The target is a DUF305 domain-containing protein from Pseudomonadota.

Target sequence: MKTIRQAAAALTLGALMIAAPASAEPMKGHGDHDMVMHHMHVMILHASEMAAEGGNLLMLGDMGMAPGVDEQTRHHGAMMLDGAEKVLNEVIDSPTMAAMHKAGMSPEQSKEMAYVHDLAQSVRRTIALIRAMPKVKPMAMEGMSH

Starting minibinder sequence: RRRRRRRRRRRRRGRGGREELEELLEKLNKAQEKLEKVAKENPDDPKKRFKAWREIAKILDELVDLL

Backbone model:
Amino acid sequence: MKTIRQAAAALTLGALMIAAPASAEPMKGHGDHDMVMHHMHVMILHASEMAAEGGNLLMLGDMGMAPGVDEQTRHHGAMMLDGAEKVLNEVIDSPTMAAMHKAGMSPEQSKEMAYVHDLAQSVRRTIALIRAMPKVKPMAMEGMSH
Amino acid sequence: RRRRRRRRRRRRRGRGGREELEELLEKLNKAQEKLEKVAKENPDDPKKRFKAWREIAKILDELVDLL
């Protein structure tokens, strides 16, 4: 989502942070970094919930216990996984995090950002694993070939 | 049917849970390897895949509770 190079991205998040400073300023002395990290954590949490539920639905549909409904269940699971992946991609490829990294961070801030990035990538890898798995062939389909 | 409980998901901004996050990340990586192995070794067994996936889903739920 590179609407406008770094300037536009910084402006957009700057506007968000400026619009939130009155609400965020009592929390930290370094509001911009802490607020961005907070939002990234919330996005990763949201994606993790979607991935857990989406994966559950995908695996449940693969159990083959509800013929005719299993495909809908898998579909909903896949859609939730798609949504989770999109959220994680936005965290991983965030122009705001890239701009903050380029503008300079303390060693502690850099470790925190790297950690958020690693976490998002690990959850994304989880999604990639279950999406790459071959579809389990239902036994009922084989029995119905006559 | 996942019992999605209304978990108290209180985000702990800048929390000293980094060591817990590192442990969860390592657990997640190991569970990913296990799921991948189970799926390869049991391509026709959705129950084994689901069971291995449930370990990952539990870790993801722990991440939600921690952050």

Every structure and outcome here comes from a prediction of the interface, and none is a laboratory measurement.

The first variant has serine in place of Leu67, the binder's C-terminal residue, which rests against the target's His41 and Leu45. Calculations indicate that this favors complex formation relative to the starting design, and the variant becomes the reference. Serine keeps only the Leu45 contact. A small polar residue may suit a chain end that is probably partly exposed to water.

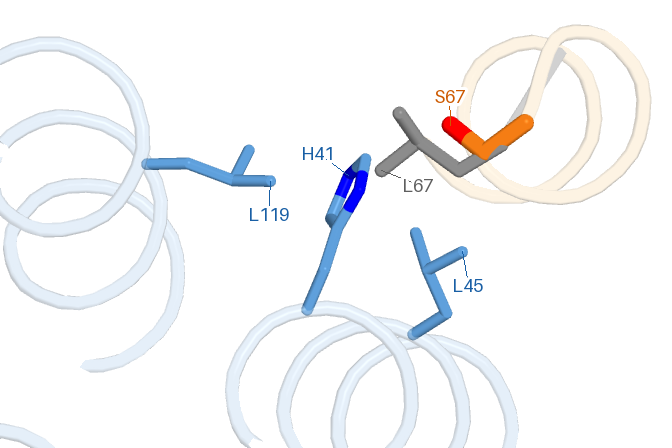
Serine in place of Leu67 near the target's His41, Leu45 and Leu119, with the old side chain gray, the new one orange and target residues blue. Dashes in these pictures mark polar contacts in a single prediction; the discussion ignores those that don't recur across predictions.

Next come two substitutions in the binder's second helix: leucine in place of Arg49 and valine in place of Ala57. Arg49 meets the target's Met59 and Met133, forms a salt bridge with Asp62 and hydrogen-bonds to the Pro134 backbone; Ala57 only grazes its Ala52 and Asn56. Predicted binding improves, and both are carried forward. Leu49 keeps only Met133, Val57 packs against Ala52, and the binder's Ala39 and Pro43 reach the target's Pro134. Better nonpolar packing may outweigh the lost polar bonds, though neither substitution can be credited alone.

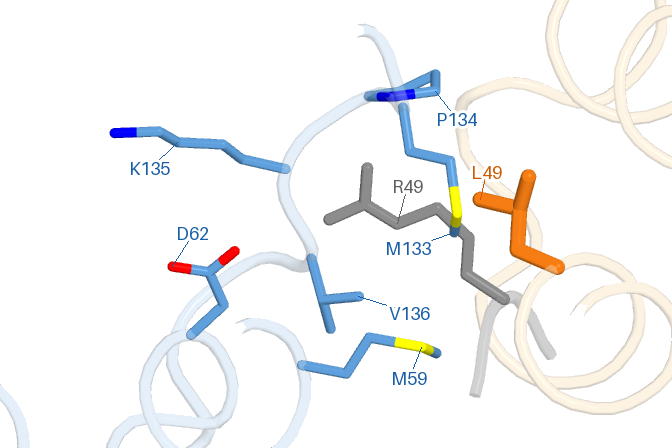
Leucine in place of Arg49, with the target's Met59, Asp62 and Met133 to Val136.

Serine in place of Pro46 changes a residue early in the second helix that touches the target's Val136. In the model this appears to improve binding, and it joins the reference. Serine retains Val136 and adds a hydrogen bond to the target's Lys137 backbone, which probably helps anchor that loop.

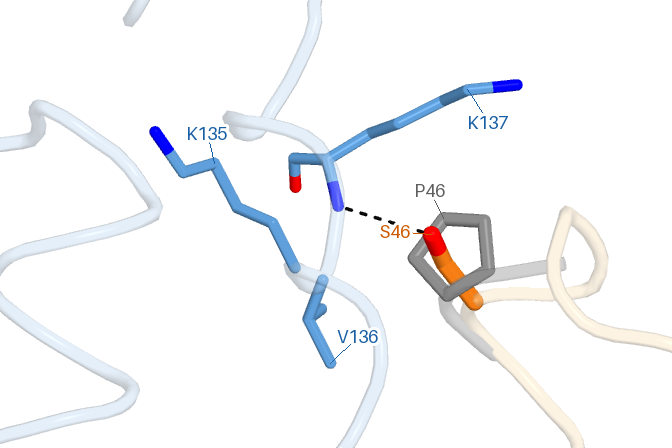
Serine in place of Pro46, with the target's Lys135, Val136 and Lys137.

Glutamate in place of Asp44 lengthens a residue in the binder's connecting loop that has no stable target contact. The variant is expected to track the reference closely, so Asp44 stays. Glutamate carries the same charge and likewise finds no lasting partner.

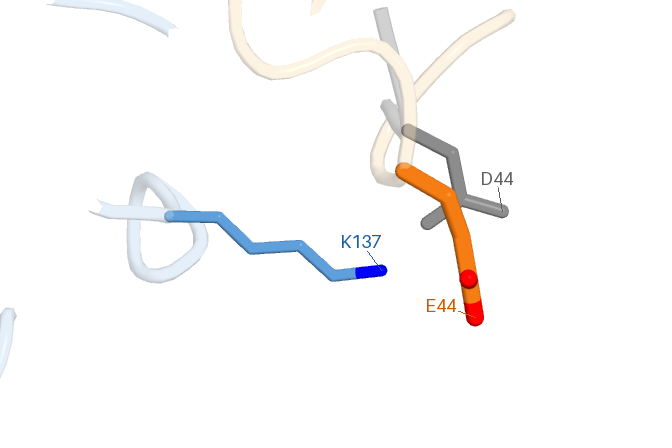
Glutamate in place of Asp44, with the target's Lys137.

Tryptophan in place of Leu49 enlarges a side chain that, in the reference, touches the target's Met133, Pro134 and Val136. This form is predicted to grip far less tightly and is dropped. Tryptophan reaches Met59 and Met133 but loses Pro134 and Val136, and the binder's Ala39, Pro43 and Ser46 also lose packing on that loop. The bulky ring probably pushes the loop away.

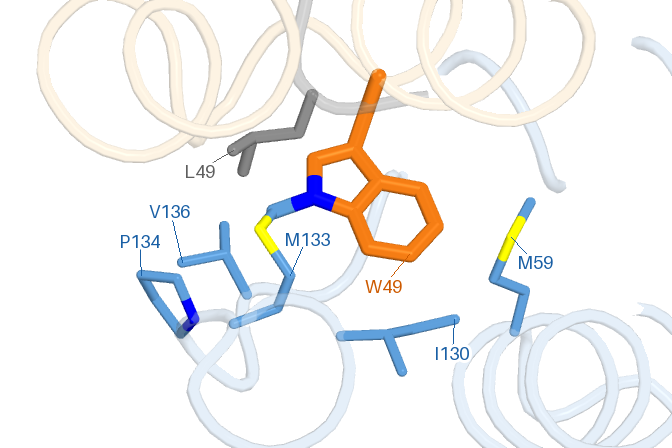
Tryptophan in place of Leu49, with the target's Met59, Ile130, Met133, Pro134 and Val136.

Phenylalanine in place of Leu49 tries a smaller ring against the same three target residues. Calculations indicate that it strongly disfavors complex formation, and leucine remains. The ring meets Ile130, Met133 and Pro134, but the binder's Leu35 leaves Met133 and its Pro43 leaves Pro134. Both aromatics seem to fit poorly enough to disturb their neighbors.

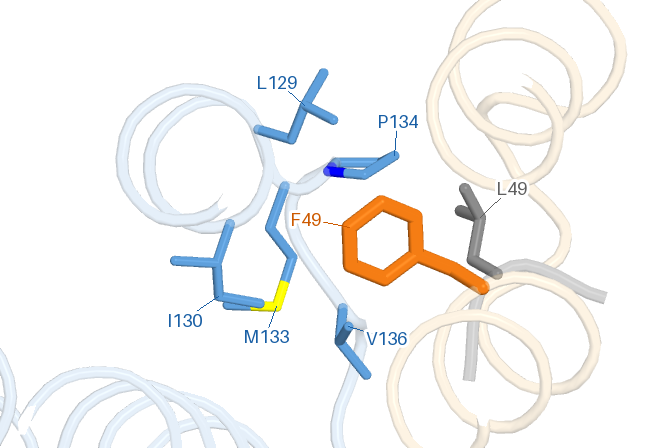
Phenylalanine in place of Leu49, with the target's Leu129, Ile130, Met133, Pro134 and Val136.

In the first helix, tyrosine in place of Arg18 replaces a residue that forms salt bridges with the target's Glu108 and Glu112. Predicted binding is preserved, and the reference stands. Tyrosine hydrogen-bonds to Glu112 and lies against Tyr115; the salt bridges may add little because water competes for them.

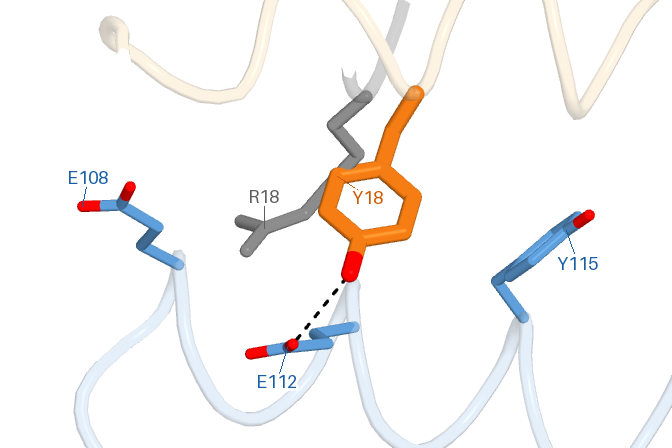
Tyrosine in place of Arg18, with the target's Glu108, Glu112 and Tyr115.

Isoleucine in place of Gln32 alters a first-helix residue that hydrogen-bonds to the target's Ser122 and Thr126 and touches Arg125 and Leu129. It appears to have no effect on modelled binding and is not kept. Isoleucine packs against Ser122, Arg125 and Leu129, perhaps offsetting the lost hydrogen bonds.

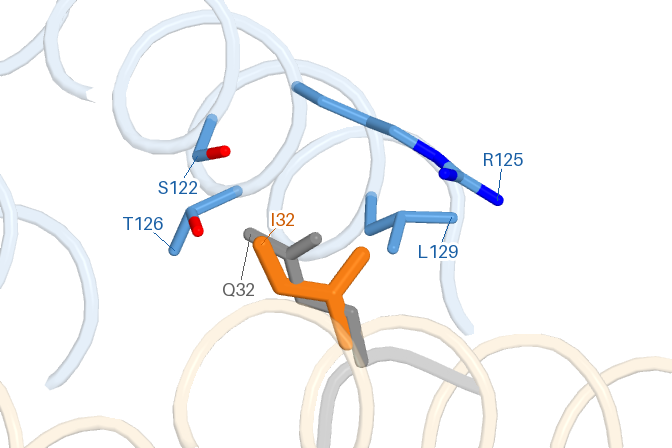
Isoleucine in place of Gln32, with the target's Ser122, Arg125, Thr126 and Leu129.

Asparagine in place of Ser67 changes the chain end resting on the target's Leu45. With it, the binder is expected to match the reference, which keeps serine. Asparagine regains the His41 contact without benefit, suggesting that polarity matters more here than reach.

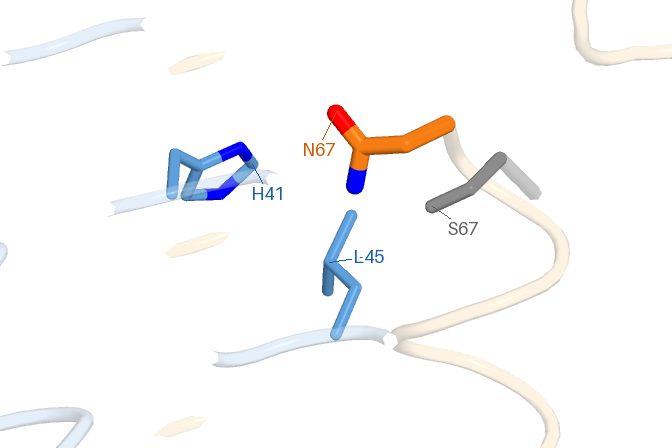
Asparagine in place of Ser67, with the target's His41 and Leu45.

Another variant combines leucine in place of Glu36 with lysine in place of Asp44. Glu36, in the first helix, forms a salt bridge with the target's Arg125 and touches Leu129; Asp44 has no steady partner. This form is predicted to grip less tightly, and both substitutions are discarded. Leu36 keeps only Leu129, Lys44 brushes Val136, and the binder's Ser46 loses its bond to Lys137. Either lost polar interaction could matter, as could the charge reversal near the target's lysines.

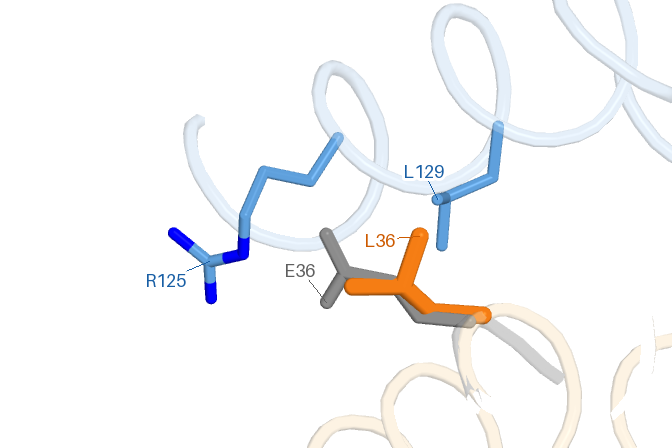
Leucine in place of Glu36, with the target's Arg125 and Leu129.

Proline in place of Leu63 changes a residue late in the second helix that leans on the target's Leu119. Calculations indicate that this disfavors complex formation, so leucine stays. Proline makes no steady contact, and the binder's Val64 and Ser67 come away from the target's Glu49 and Leu45, respectively. Lacking a backbone amide hydrogen, proline probably distorts the helix end.

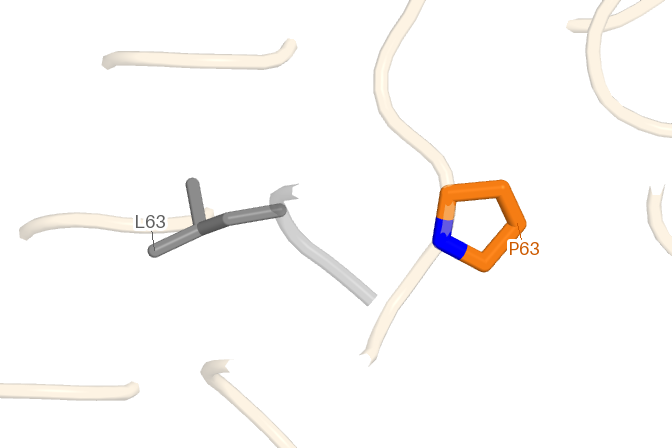
Proline in place of Leu63, with the old binder overlaid on the new pose and no target residue close enough to draw.

Isoleucine in place of Ser46 replaces the residue that touches the target's Val136 and bonds to its Lys137 backbone. Predicted binding is impaired, and serine is retained. Like the original proline, isoleucine touches Val136 without the hydrogen bond, which supports that bond as the source of serine's advantage.

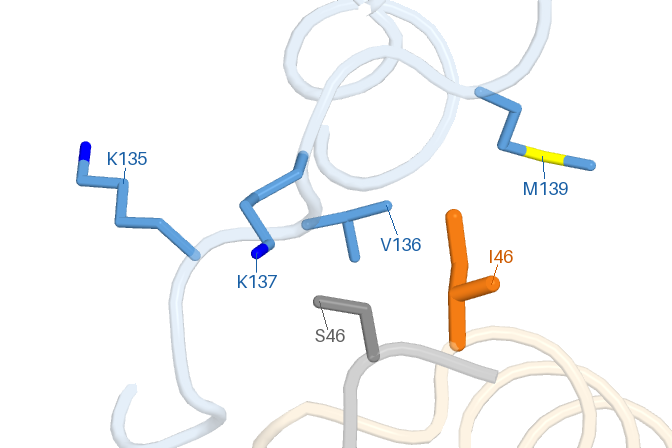
Isoleucine in place of Ser46, with the target's Lys135 to Lys137 and Met139.

Isoleucine in place of Arg18 puts a nonpolar side chain where arginine pairs with the target's Glu108 and Glu112. Modelled binding appears unaffected, and the reference is unchanged. Isoleucine contacts Lys111, Glu112 and Tyr115, while the binder's Glu22 gains a salt bridge to Lys111. This edge of the interface seems to accept several arrangements.

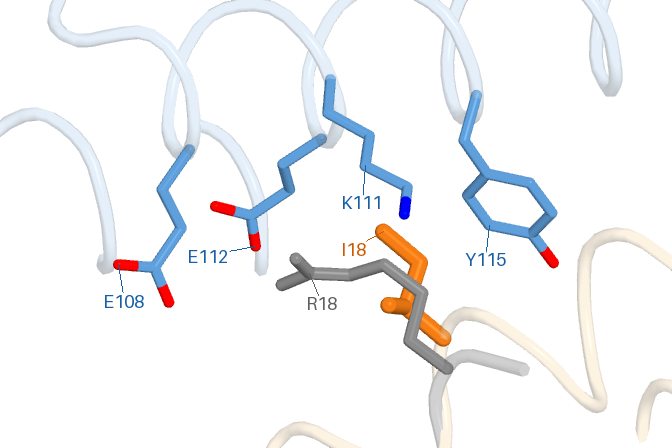
Isoleucine in place of Arg18, with the target's Glu108, Lys111, Glu112 and Tyr115.

Serine in place of Leu28 comes together with isoleucine in place of Ser67. Leu28, in the first helix, lightly touches the target's Ser122 and Thr126, and Ser67 meets its Leu45. With both, the binder is expected to underperform the reference, and neither is adopted. Ser28 hydrogen-bonds to Ser122 while the binder's Asn29 loses its own bond there, and Ile67 contacts His41 and Leu45 as the original leucine does. The cost may lie in the nonpolar chain end, in serine's weaker support for a helix, or in both.

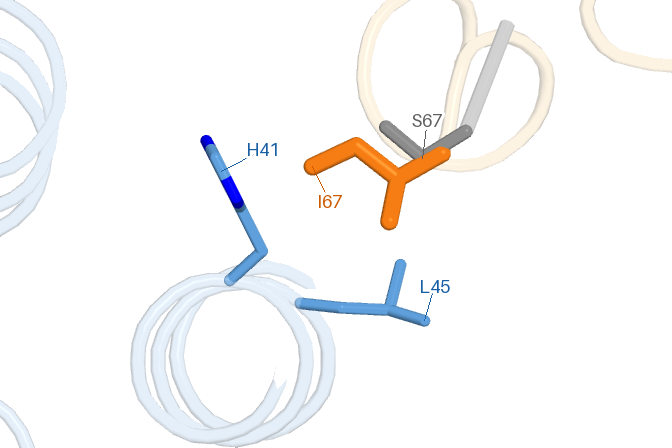
Isoleucine in place of Ser67, with the target's His41 and Leu45.

Leucine in place of Trp53 is paired with methionine in place of Val57, both in the middle of the second helix. Trp53 spans the target's Ala52, Gly55, Met59, Thr126, Ile130 and Met133 and hydrogen-bonds to Asn56; Val57 sits on Ala52. This form is predicted to grip much less tightly and is set aside. Leu53 keeps only Met59, Ile130 and Met133, while Met57 covers Ala52 and Gly55. Losing the broad ring and its hydrogen bond is the likely cause, though crowding by methionine cannot be excluded.

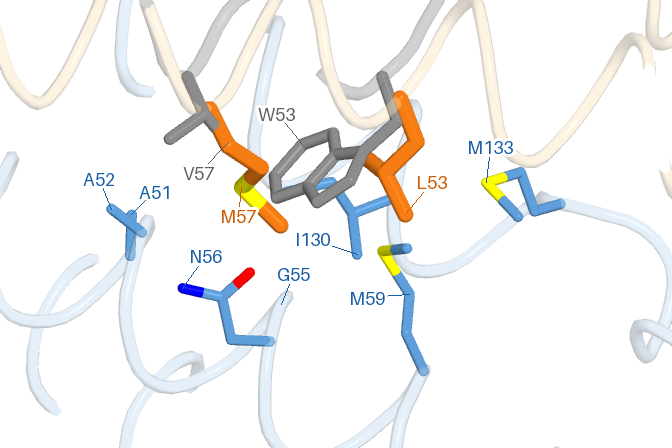
Leucine in place of Trp53 and methionine in place of Val57, with target residues including Ala52, Gly55, Asn56, Met59, Ile130 and Met133.

Tryptophan in place of Leu21 enlarges a first-helix residue lying against the target's Tyr115. Calculations indicate that it is neutral toward complex formation, and it is not carried forward. The ring keeps Tyr115 and adds His41, so there seems to be room here but little reward for filling it.

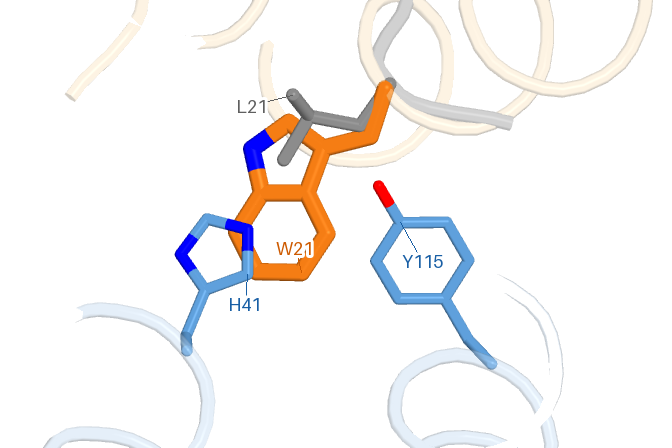
Tryptophan in place of Leu21, with the target's His41 and Tyr115.

Tyrosine in place of Lys51 changes a second-helix residue with no lasting target contact. Computed binding is preserved, and lysine stays. Tyrosine has no steady partner either, probably because this position faces away from the target.

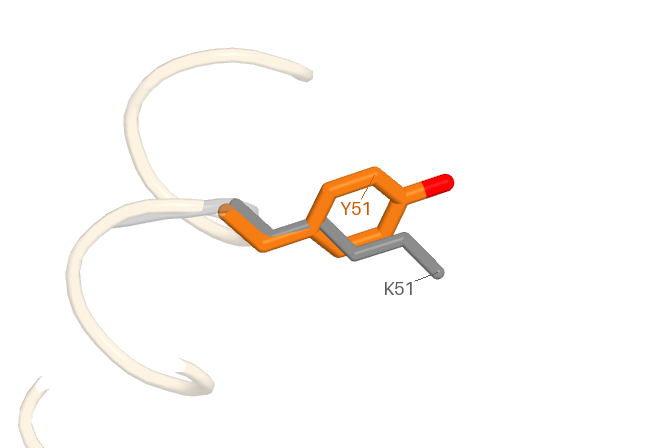
Tyrosine in place of Lys51, with no target residue close enough to draw.

Glutamine in place of Arg18 removes the charge that pairs with the target's Glu108 and Glu112. It appears to leave predicted binding unchanged, and the reference keeps arginine. Glutamine merely skims Tyr115, further evidence that these salt bridges contribute little.

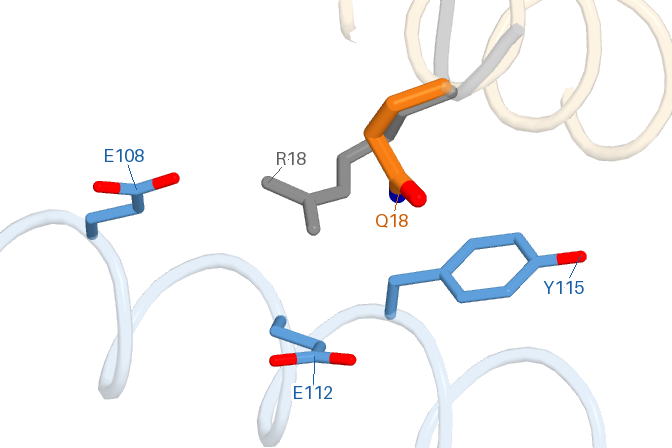
Glutamine in place of Arg18, with the target's Glu108, Glu112 and Tyr115.

The best design has serine in place of Pro46, leucine in place of Arg49, valine in place of Ala57 and serine in place of Leu67. It is predicted to bind far better than the starting design, with a confidently modelled interface.

Final sequence: RRRRRRRRRRRRRGRGGREELEELLEKLNKAQEKLEKVAKENPDDSKKLFKAWREIVKILDELVDLS

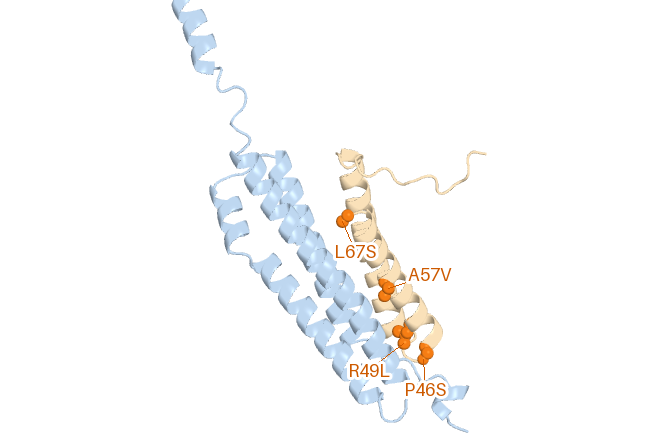
The final complex, with the target pale blue, the binder pale orange and side chains that differ from the start as orange spheres.

The predictions favor a binder whose second helix lays a broad nonpolar face on this target. At its center, Trp53 reaches from the target's Ala52 to Met133 and bonds to Asn56, with a compact Val57 beside it; these two are tested only together. Against the target's Met133 to Lys137 loop, the preference is for a medium aliphatic residue at binder position 49 and a small hydrogen-bonding one at 46. The far end favors an unbroken helix through Leu63 and a polar residue at 67.

The first helix covers the target's Tyr115 to Leu129 and tolerates the substitutions tried at binder positions 18, 21 and 32 without gaining from them. The predictions argue against aromatics at 49, nonpolar residues at 46 and proline at 63. Less certainly, because the evidence comes from paired substitutions, they also favor keeping Leu28, an acidic residue at 44, and Glu36 opposite the target's Arg125.